User: One aspartate stands out on a largely greasy helical surface of an HPt domain-containing protein from Aeromonadaceae. I have a 65-residue minibinder modelled against that surface, and I want to know which changes should improve it. Here are the sequences.

Target: MLNWQQLQDQLPLLDNEQLSKMSQELGEPVLLRLLAVFLNDGQTQGQVLAQAYSAKDYVQMARSCHSLTAACGSYGAVRCQFLSEKLEQSAKQLDEALINQQFTAWQMALSETLALVKERLHQANS

Starting binder: SEDPVEAFRRLAENVRSPILAQLIQRLGIYAIRSGRDLPVSREEAKRRAAELLEIFEEAARRQSQ

Computed backbone of the complex, before any changes:
């Protein structure tokens, strides 16, 4: 039986098949504009979630994670989507030990995901 | 539109592509509704919605050509 840490390690940061389908359907220029929105929104929502975590505001954490789950899923950010779902659950359960572990994993996954998005946007501009 | 949720809904209903319709639903409608739980200003929320709507309108226009 795999625990949540093992499960998140098996998920890619970005679902490239989903992104390829979006590019084929929308055109690469449209996809790149959407990814730029994701980059900015991810940075903003990441700060909001981090502030809620620092304040131990678990109600706001659950609300932020609910929103992040939808946003991440739309861009194929499957690892961040999974971690946001798990962190929402632990925040609602007030399980501080699990919250601490999952927030740490979530921060790392978000940072790495946004770095990949930024790199893709940079290469497209060359 | 002054009601971005309705603008996104109308756009999603009028595109032929199931993938584009689903994306408008997920990114436009759900993200904005979920974003209401975030401590952002009313003006910031309006600017984000307008940006997304413009992007989706371009995508829809490209598919009509």
């Amino acid at each position: 039986m795999l625990n949540w840490q093992q499960l998140q390690d098996q998920l890619p940061l970005l679902d490239n098949e989903q992104l390829s389908k979006m590019s084929q359907e929308l055109g690469e220029p449209v996809l790149l504009r959407l990814l730029a929105v994701f980059l900015n929104d991810g940075q903003t929502q990441g700060q909001v979630l981090a502030q809620a975590y620092s304040a131990k505001d678990y109600v706001q954490m659950a609300r932020s994670c609910h929103s992040l789950t939808a946003a991440c899923g739309s861009y194929g950010a499957v690892r961040c989507q999974f971690l946001s779902e798990k962190l929402e659950q632990s925040a609602k359960q007030l399980d501080e030990a699990l919250i601490n572990q999952q927030f740490t994993a979530w921060q790392m996954a978000l940072s790495e995901t946004l770095a990949l998005v930024k790199e893709r946007l940079h290469q497209a501009n060359s | 539109s002054e009601d971005p949720v309705e603008a996104f809904r109308r756009l999603a209903e009028n595109v032929r592509s199931p993938i584009l319709a689903q994306l408008i639903q997920r990114l436009g409608i759900y993200a904005i509704r979920s974003g209401r739980d975030l401590p952002v200003s009313r003006e910031e929320a309006k600017r984000r919605a307008a940006e997304l709507l413009e992007i989706f309108e371009e995508a829809a226009r490209r598919q009509s050509q």

Advisor: That aspartate is the target's Asp41. Around it, the target's helices offer nonpolar side chains such as Met22, Leu26, Val30, Leu34 and Val37, plus charged ones such as Glu25 and Arg33. In the starting model, the binder meets them with helix 2, helix 3 and the loop between. Its Arg48 forms a salt bridge with Asp41, its Glu54 forms another with target Arg33, and several leucines and an isoleucine cover the greasy parts. The structures and binding effects discussed here are all computed; none has been measured.

User: Start near the end of helix 2. What's the verdict on D37N?

Advisor: Neutral: predicted binding is unchanged, so the working design keeps Asp37. Asp37 only grazes the target's Gln60 and Arg63. As Asn37 it gains a hydrogen bond to target Ser67, while the binder's Leu38 shifts from Ser64 to Thr44 and Val48, and its Glu58 picks up a salt bridge with target Arg33. Giving up a negative charge near Arg63 may offset those gains.

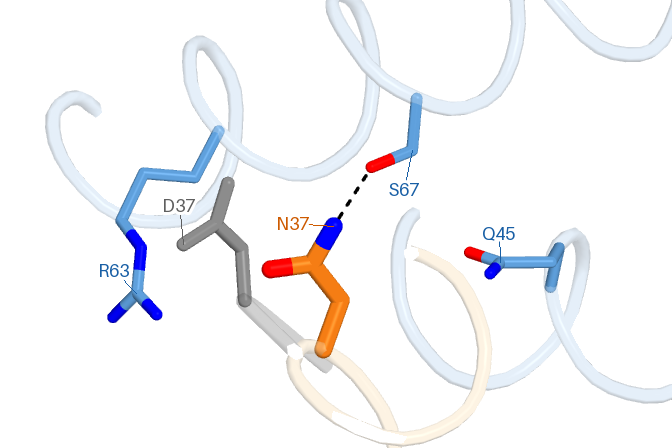
D37N in close-up, with the old side chain gray, the new one orange, and the target's Gln45, Arg63 and Ser67 blue. These views use one predicted model apiece and draw its polar contacts as dashes; some don't hold up in repeat predictions, and the text doesn't count them.

User: Next, helix 3, near the binder's C-terminus. Would you expect R62L to help this binder engage the target?

Advisor: No, predicted engagement seems unaffected, and Arg62 stays. The arginine makes only slight contact with the target's Leu26, Pro29 and Val30, and the leucine only slight contact with Val30. Swapping charge for a nonpolar side chain probably matters little where neither residue is well engaged.

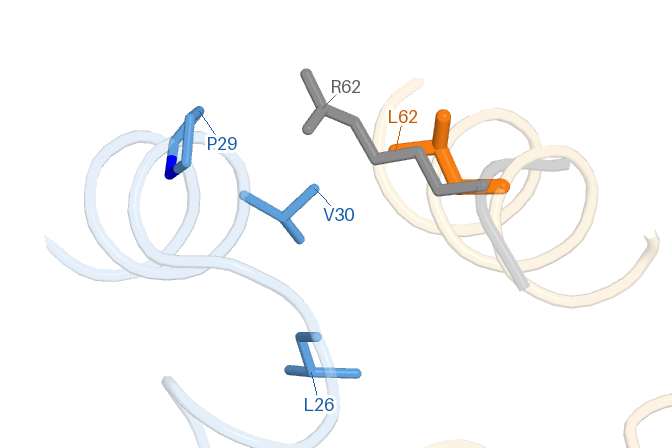
R62L in close-up, with the target's Leu26, Pro29 and Val30.

User: Now the start of helix 2. Sort I19L into one of three bins: stronger binder, weaker binder, or no change.

Advisor: Stronger binder, by prediction, so Leu19 enters the working design. Ile19 packs against the target's Glu25. Leu19 keeps that contact and adds Met22. The two side chains are equally large and equally nonpolar, so the likely benefit is the extra greasy contact with Met22.

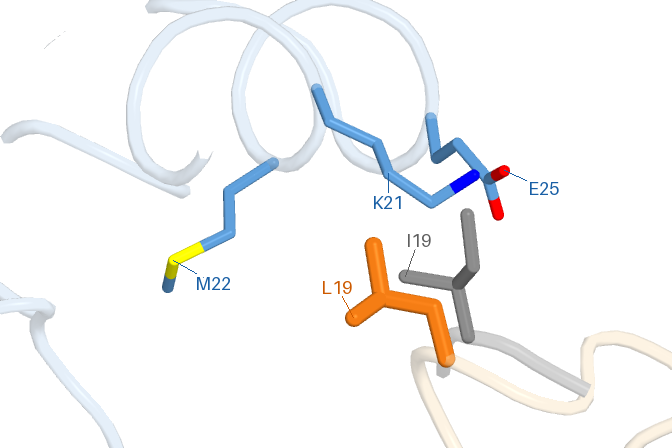
I19L in close-up, with the target's Lys21, Met22 and Glu25.

User: Try the reverse swap one turn along the same helix. What's the verdict on L23I?

Advisor: Unfavourable, with much weaker predicted binding. The working design keeps Leu23. Both the leucine and the isoleucine pack against target Met22, and the binder's Tyr30 even gains a hydrogen bond to Asp41, so the contacts don't explain so large a drop. As size and polarity are the same, the side chain's shape may be what counts.

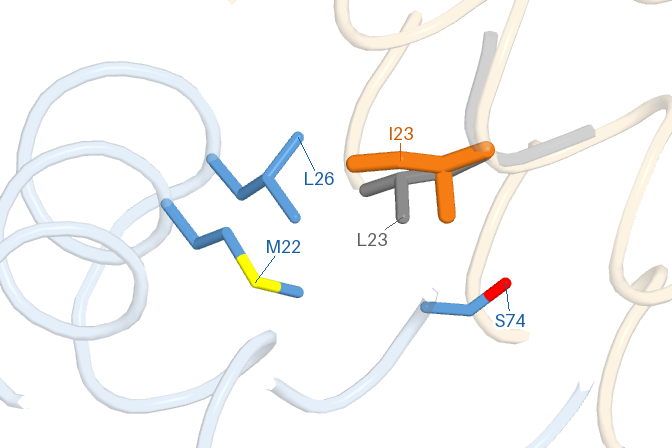
L23I in close-up, with the target's Met22, Leu26 and Ser74.

User: In the loop between the helices, would you expect V40L to help the binder engage the target?

Advisor: No, it is expected to hinder engagement, so Val40 remains. Val40 lies lightly against the target's Thr44 and Val48; Leu40 has no steady contact with the target at all. Nearby, the binder's Leu38 gains packing against Gln45, which evidently doesn't compensate in the model. The larger side chain may simply not fit as well here.

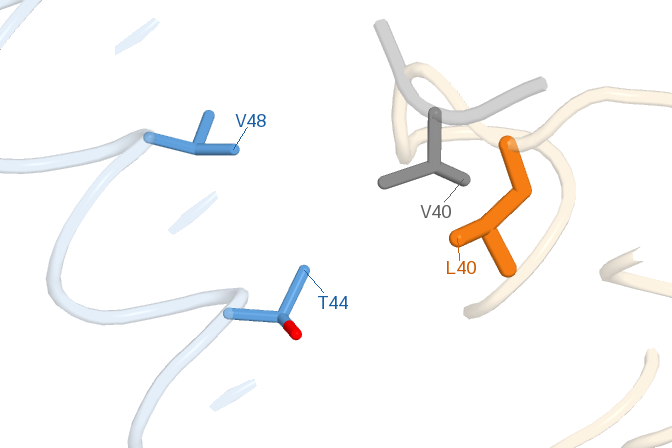
V40L in close-up, with the target's Thr44 and Val48.

User: Back to position 19, now a leucine. Sort L19M into stronger binder, weaker binder, or no change.

Advisor: No change in predicted binding, and the working design stays with Leu19. Leu19 packs against the target's Met22 and Glu25. Met19 retains both and reaches Lys21 as well. Both side chains are nonpolar and of similar size, which probably explains why the model treats them alike.

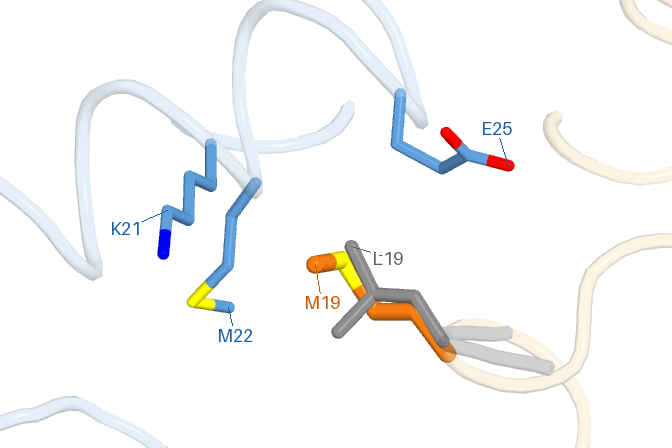
L19M in close-up, with the target's Lys21, Met22 and Glu25.

User: Asp41 is an obvious partner for a positive charge. What's the verdict on L52R, in helix 3?

Advisor: Unfavourable: predicted binding is far weaker, and Leu52 is kept. Arg52 does form a salt bridge with Asp41, but Leu52's packing against target Val37 disappears. The binder's Glu51 also loses Val37, and its Arg48 no longer packs against Asp41, though Leu38 gains Gln45. A charged side chain is probably a poor replacement for a greasy one beside Val37, even with an aspartate in reach.

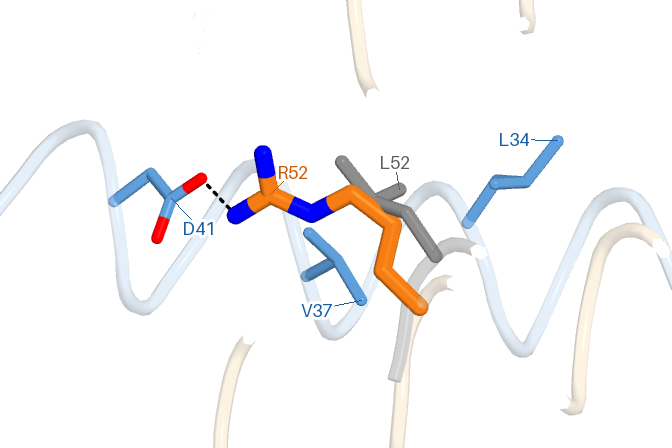
L52R in close-up, with the target's Leu34, Val37 and Asp41.

User: Then consider charge at position 19, close to the target's Glu25. Would you expect L19R to help?

Advisor: No, the prediction is weaker engagement, so Leu19 stays. Arg19 still packs against Glu25, but the model shows no salt bridge there, and contact with Met22 is gone. Tyr30 gains packing and a hydrogen bond to Asp41 without rescuing the result. The likely cost is nonpolar contact with Met22.

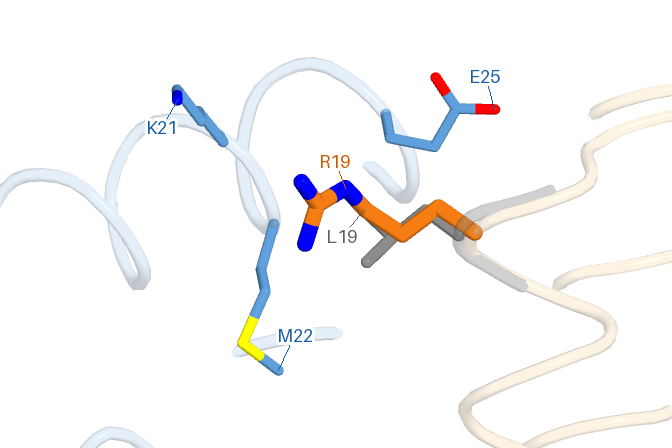
L19R in close-up, with the target's Lys21, Met22 and Glu25.

User: Further along helix 2, sort L27S: stronger binder, weaker binder, or no change?

Advisor: Weaker binder, by prediction, and Leu27 is retained. Leu27 packs against the target's Ser74 and Tyr75, whereas Ser27 only grazes Tyr75. Tyr30 again gains its contacts with Asp41. Serine is small and polar, so it probably covers too little of Tyr75's aromatic surface.

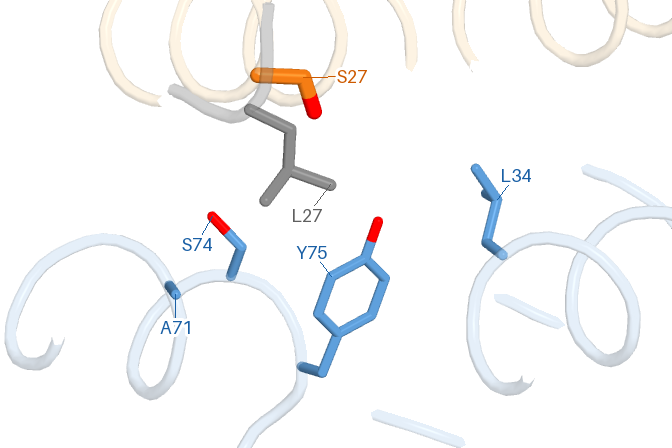
L27S in close-up, with the target's Leu34, Ala71, Ser74 and Tyr75.

User: On helix 3, what's the verdict on E54Y?

Advisor: Unfavourable, with weaker binding predicted; the working design holds on to Glu54. The glutamate forms a salt bridge with the target's Arg33. Tyr54 has only a slight contact with that arginine, while Tyr30 gains Asp41 as before. The loss of a negative charge opposite Arg33 is the likeliest reason.

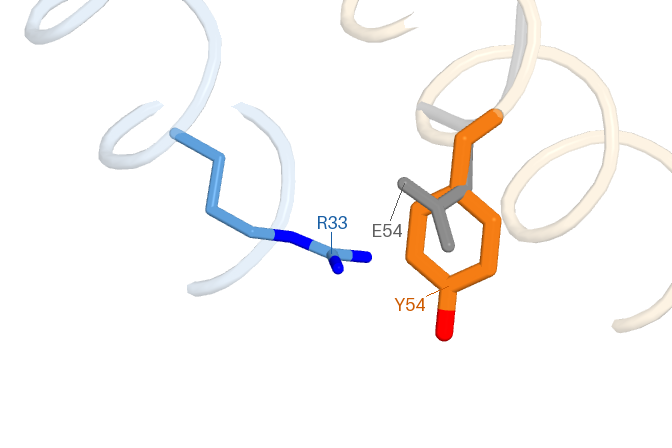
E54Y in close-up, with the target's Arg33.

User: The binder has an Arg33 of its own, in helix 2. Would you expect R33E to help it engage the target?

Advisor: No, predicted engagement looks the same, and the binder's Arg33 is left in place. Neither the arginine nor the glutamate has steady contact with the target, so even a full reversal of charge seems to count for little here. Tyr30 gains packing and a hydrogen bond to Asp41 in this model too, yet the prediction doesn't move.

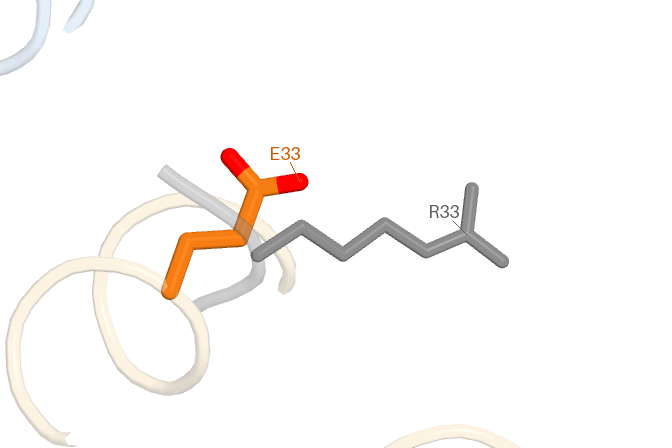
R33E in close-up, where no target residue is close enough to be drawn.

User: Return to the loop. Sort L38N into stronger binder, weaker binder, or no change.

Advisor: No change predicted, so Leu38 remains. In the working design Leu38 packs against the target's Arg63 and Ser64; Asn38 packs against Val48 instead. The binder's Pro39 loses Val48, while the backbone of Asp37 gains a hydrogen bond to Gln60 and Tyr30 gains Asp41. These exchanges may roughly cancel, leaving a polar side chain no worse than a greasy one.

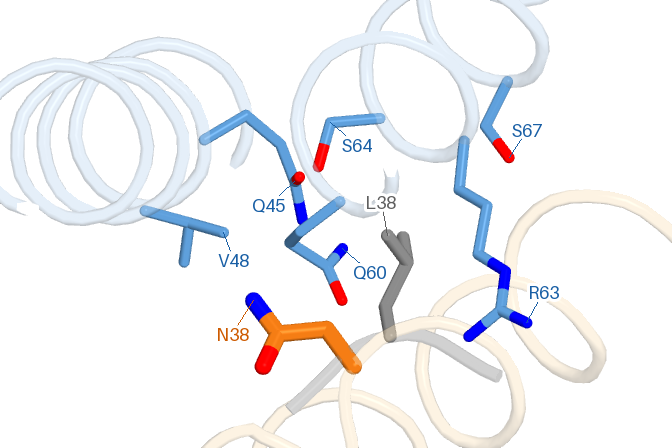
L38N in close-up, with the target's Gln45, Val48, Gln60, Arg63, Ser64 and Ser67.

User: What's the verdict on I55Y, in the middle of helix 3's contact face?

Advisor: Unfavourable, and by a wide margin in the prediction; Ile55 stays. Ile55 packs against the target's Arg33 and Leu34, but Tyr55 keeps only Arg33. The binder also settles differently on the target: Leu19 loses Met22, Leu20 loses Leu26 and Arg48 loses its packing on Asp41, while Leu23 gains Leu26 and Leu38 gains Thr44 and Gln45. The bulkier aromatic ring may not fit where isoleucine did, though with so much moving, no single contact can take the blame.

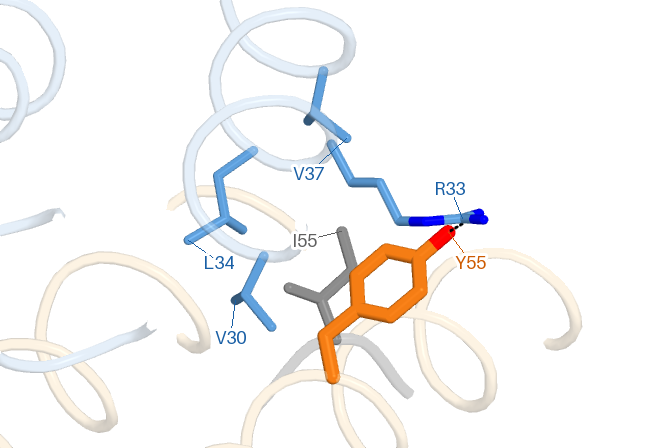
I55Y in close-up, with the target's Val30, Arg33, Leu34 and Val37.

User: Position 19 again, with a polar side chain that has no charge. Would you expect L19Q to help?

Advisor: No, it should hinder engagement, according to the model, so Leu19 holds its place. Gln19 keeps Glu25 but loses Met22, just as Arg19 does, and Tyr30 gains the same contacts with Asp41. Since the uncharged glutamine also falls short, polarity beside Met22 looks like the shared problem, rather than charge alone.

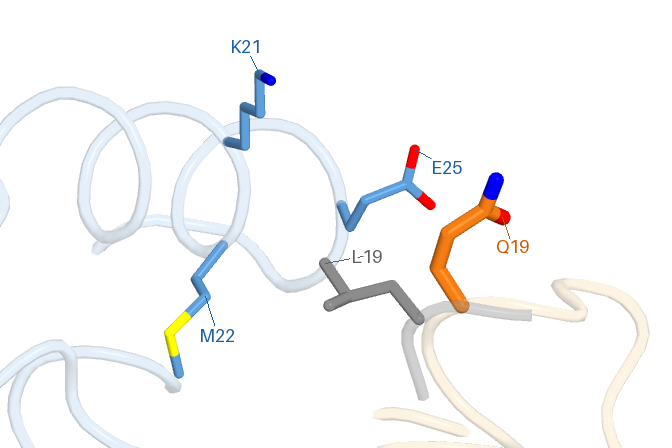
L19Q in close-up, with the target's Lys21, Met22 and Glu25.

User: Take position 23 down to a small side chain. Which bin for L23A: stronger, weaker, or no change?

Advisor: Weaker binder, and far weaker as predicted. Leu23 is kept. Ala23 has no steady contact with the target, and neighbouring Leu19 also loses Met22. Tyr30 gains hydrogen bonds to both Asp41 and Gln45, to no avail. Alanine is probably too small to fill the space beside Met22.

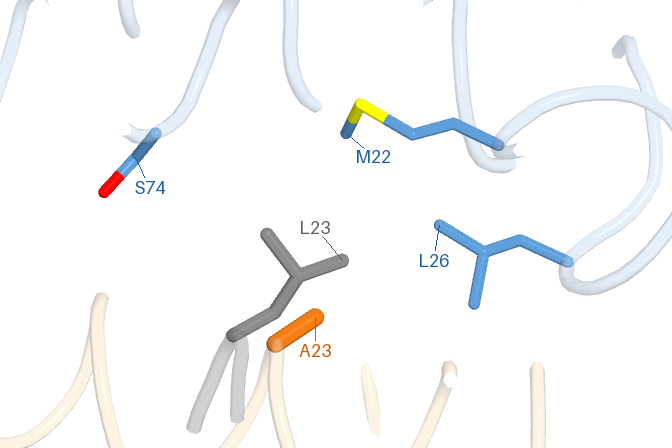
L23A in close-up, with the target's Met22, Leu26 and Ser74.

User: Now the residue that pairs with Asp41 from the start. What's the verdict on R48Q, in helix 3?

Advisor: Favourable: predicted binding improves, and Gln48 joins Leu19 in the working design. Arg48 packs against Asp41 and forms a salt bridge with it. Gln48 gives up the salt bridge but packs against both Val37 and Asp41. Leu19 also gains Leu26, and Tyr30 gains Asp41. An uncharged side chain may sit more easily beside greasy Val37, but that is tentative: the contacts don't clearly show why losing a salt bridge should help. Tyr30's gain is weak evidence, since it also appears in rounds where binding is predicted to suffer.

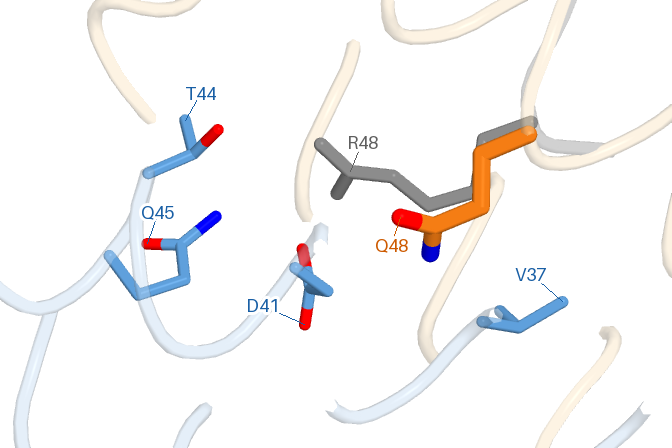
R48Q in close-up, with the target's Val37, Asp41, Thr44 and Gln45.

User: With Arg48 gone, Asp41 has no salt bridge. Would you expect L38R to help by supplying one from the loop?

Advisor: No, predicted engagement seems unaffected, so Leu38 stays. Arg38 does form a salt bridge with Asp41, but Leu38's packing against the target's Arg63 and Ser64 is lost. Elsewhere, the binder's Arg33 gains a hydrogen bond to Ser67, and the backbones of Arg36 and Asp37 gain hydrogen bonds to Gln60 and Ser67 respectively. The new charge pairing may do no more than offset the lost packing.

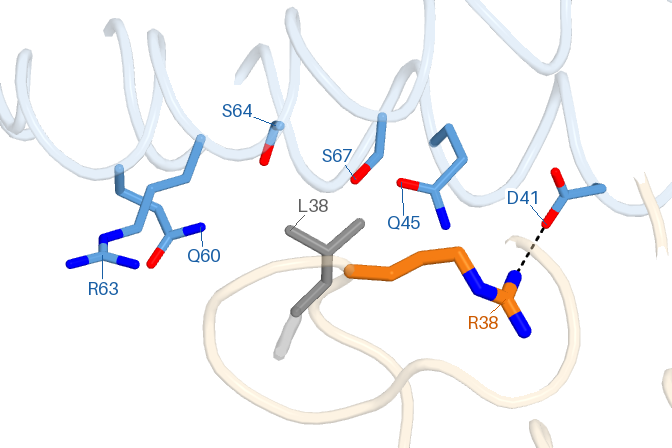
L38R in close-up, with the target's Asp41, Gln45, Gln60, Arg63, Ser64 and Ser67.

User: Which design comes out best overall, and how does it differ from the start?

Advisor: The best is the working design with two changes, I19L + R48Q. It is predicted to bind far better than the starting design, through an interface the model is confident about.

Final binder: SEDPVEAFRRLAENVRSPLLAQLIQRLGIYAIRSGRDLPVSREEAKRQAAELLEIFEEAARRQSQ

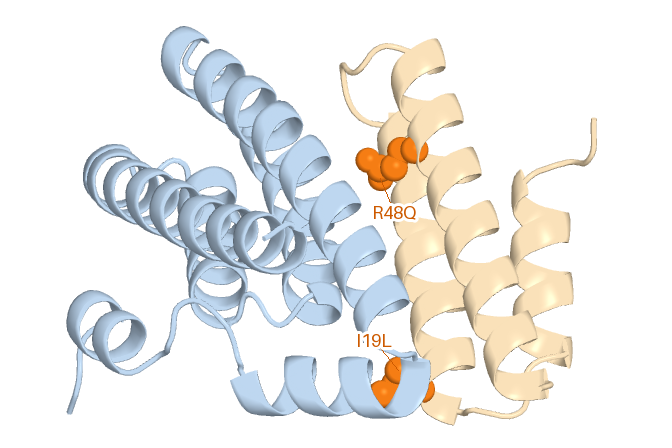
The whole final complex, with the target pale blue, the binder pale orange, and the side chains that differ from the start shown as orange spheres.

User: So what does this target want from a binder?

Advisor: The predictions favor a greasy core with a few well-placed polar contacts. On helix 2, position 23 wants leucine: both isoleucine and alanine are predicted to be far worse. Position 19 wants a flexible nonpolar side chain that reaches Met22. Leucine and methionine rank alike, isoleucine falls behind leucine, and arginine and glutamine lose ground. Position 27 favors leucine over serine against Ser74 and Tyr75.

On helix 3, keep leucine at 52 beside Val37 and isoleucine at 55 against Arg33 and Leu34; arginine and tyrosine, respectively, are predicted to cost a great deal. Position 54 favors glutamate, which pairs with the target's Arg33. Position 48 favors glutamine over arginine, though the reason remains uncertain. In the loop, valine at 40 is preferred to leucine.

Asp41 teaches caution. A salt bridge to it doesn't guarantee a gain: the one from position 52 comes with a large predicted loss, the one from 38 changes nothing, and giving up the one from 48 accompanies an improvement. Tyr30's contacts with Asp41 appear alongside good, bad and neutral outcomes, so they are a poor guide by themselves.

The changes tried at positions 33, 37, 38 and 62 leave predicted binding about the same, which makes those sites candidates for adjusting other properties. Above all, avoid trading the greasy contacts with Met22 and Val37 for charge, and avoid bulk at position 55. Other contacts, such as Leu20 with Leu26 and Phe56 with Leu34, are present in the final model, but no change there tests their importance.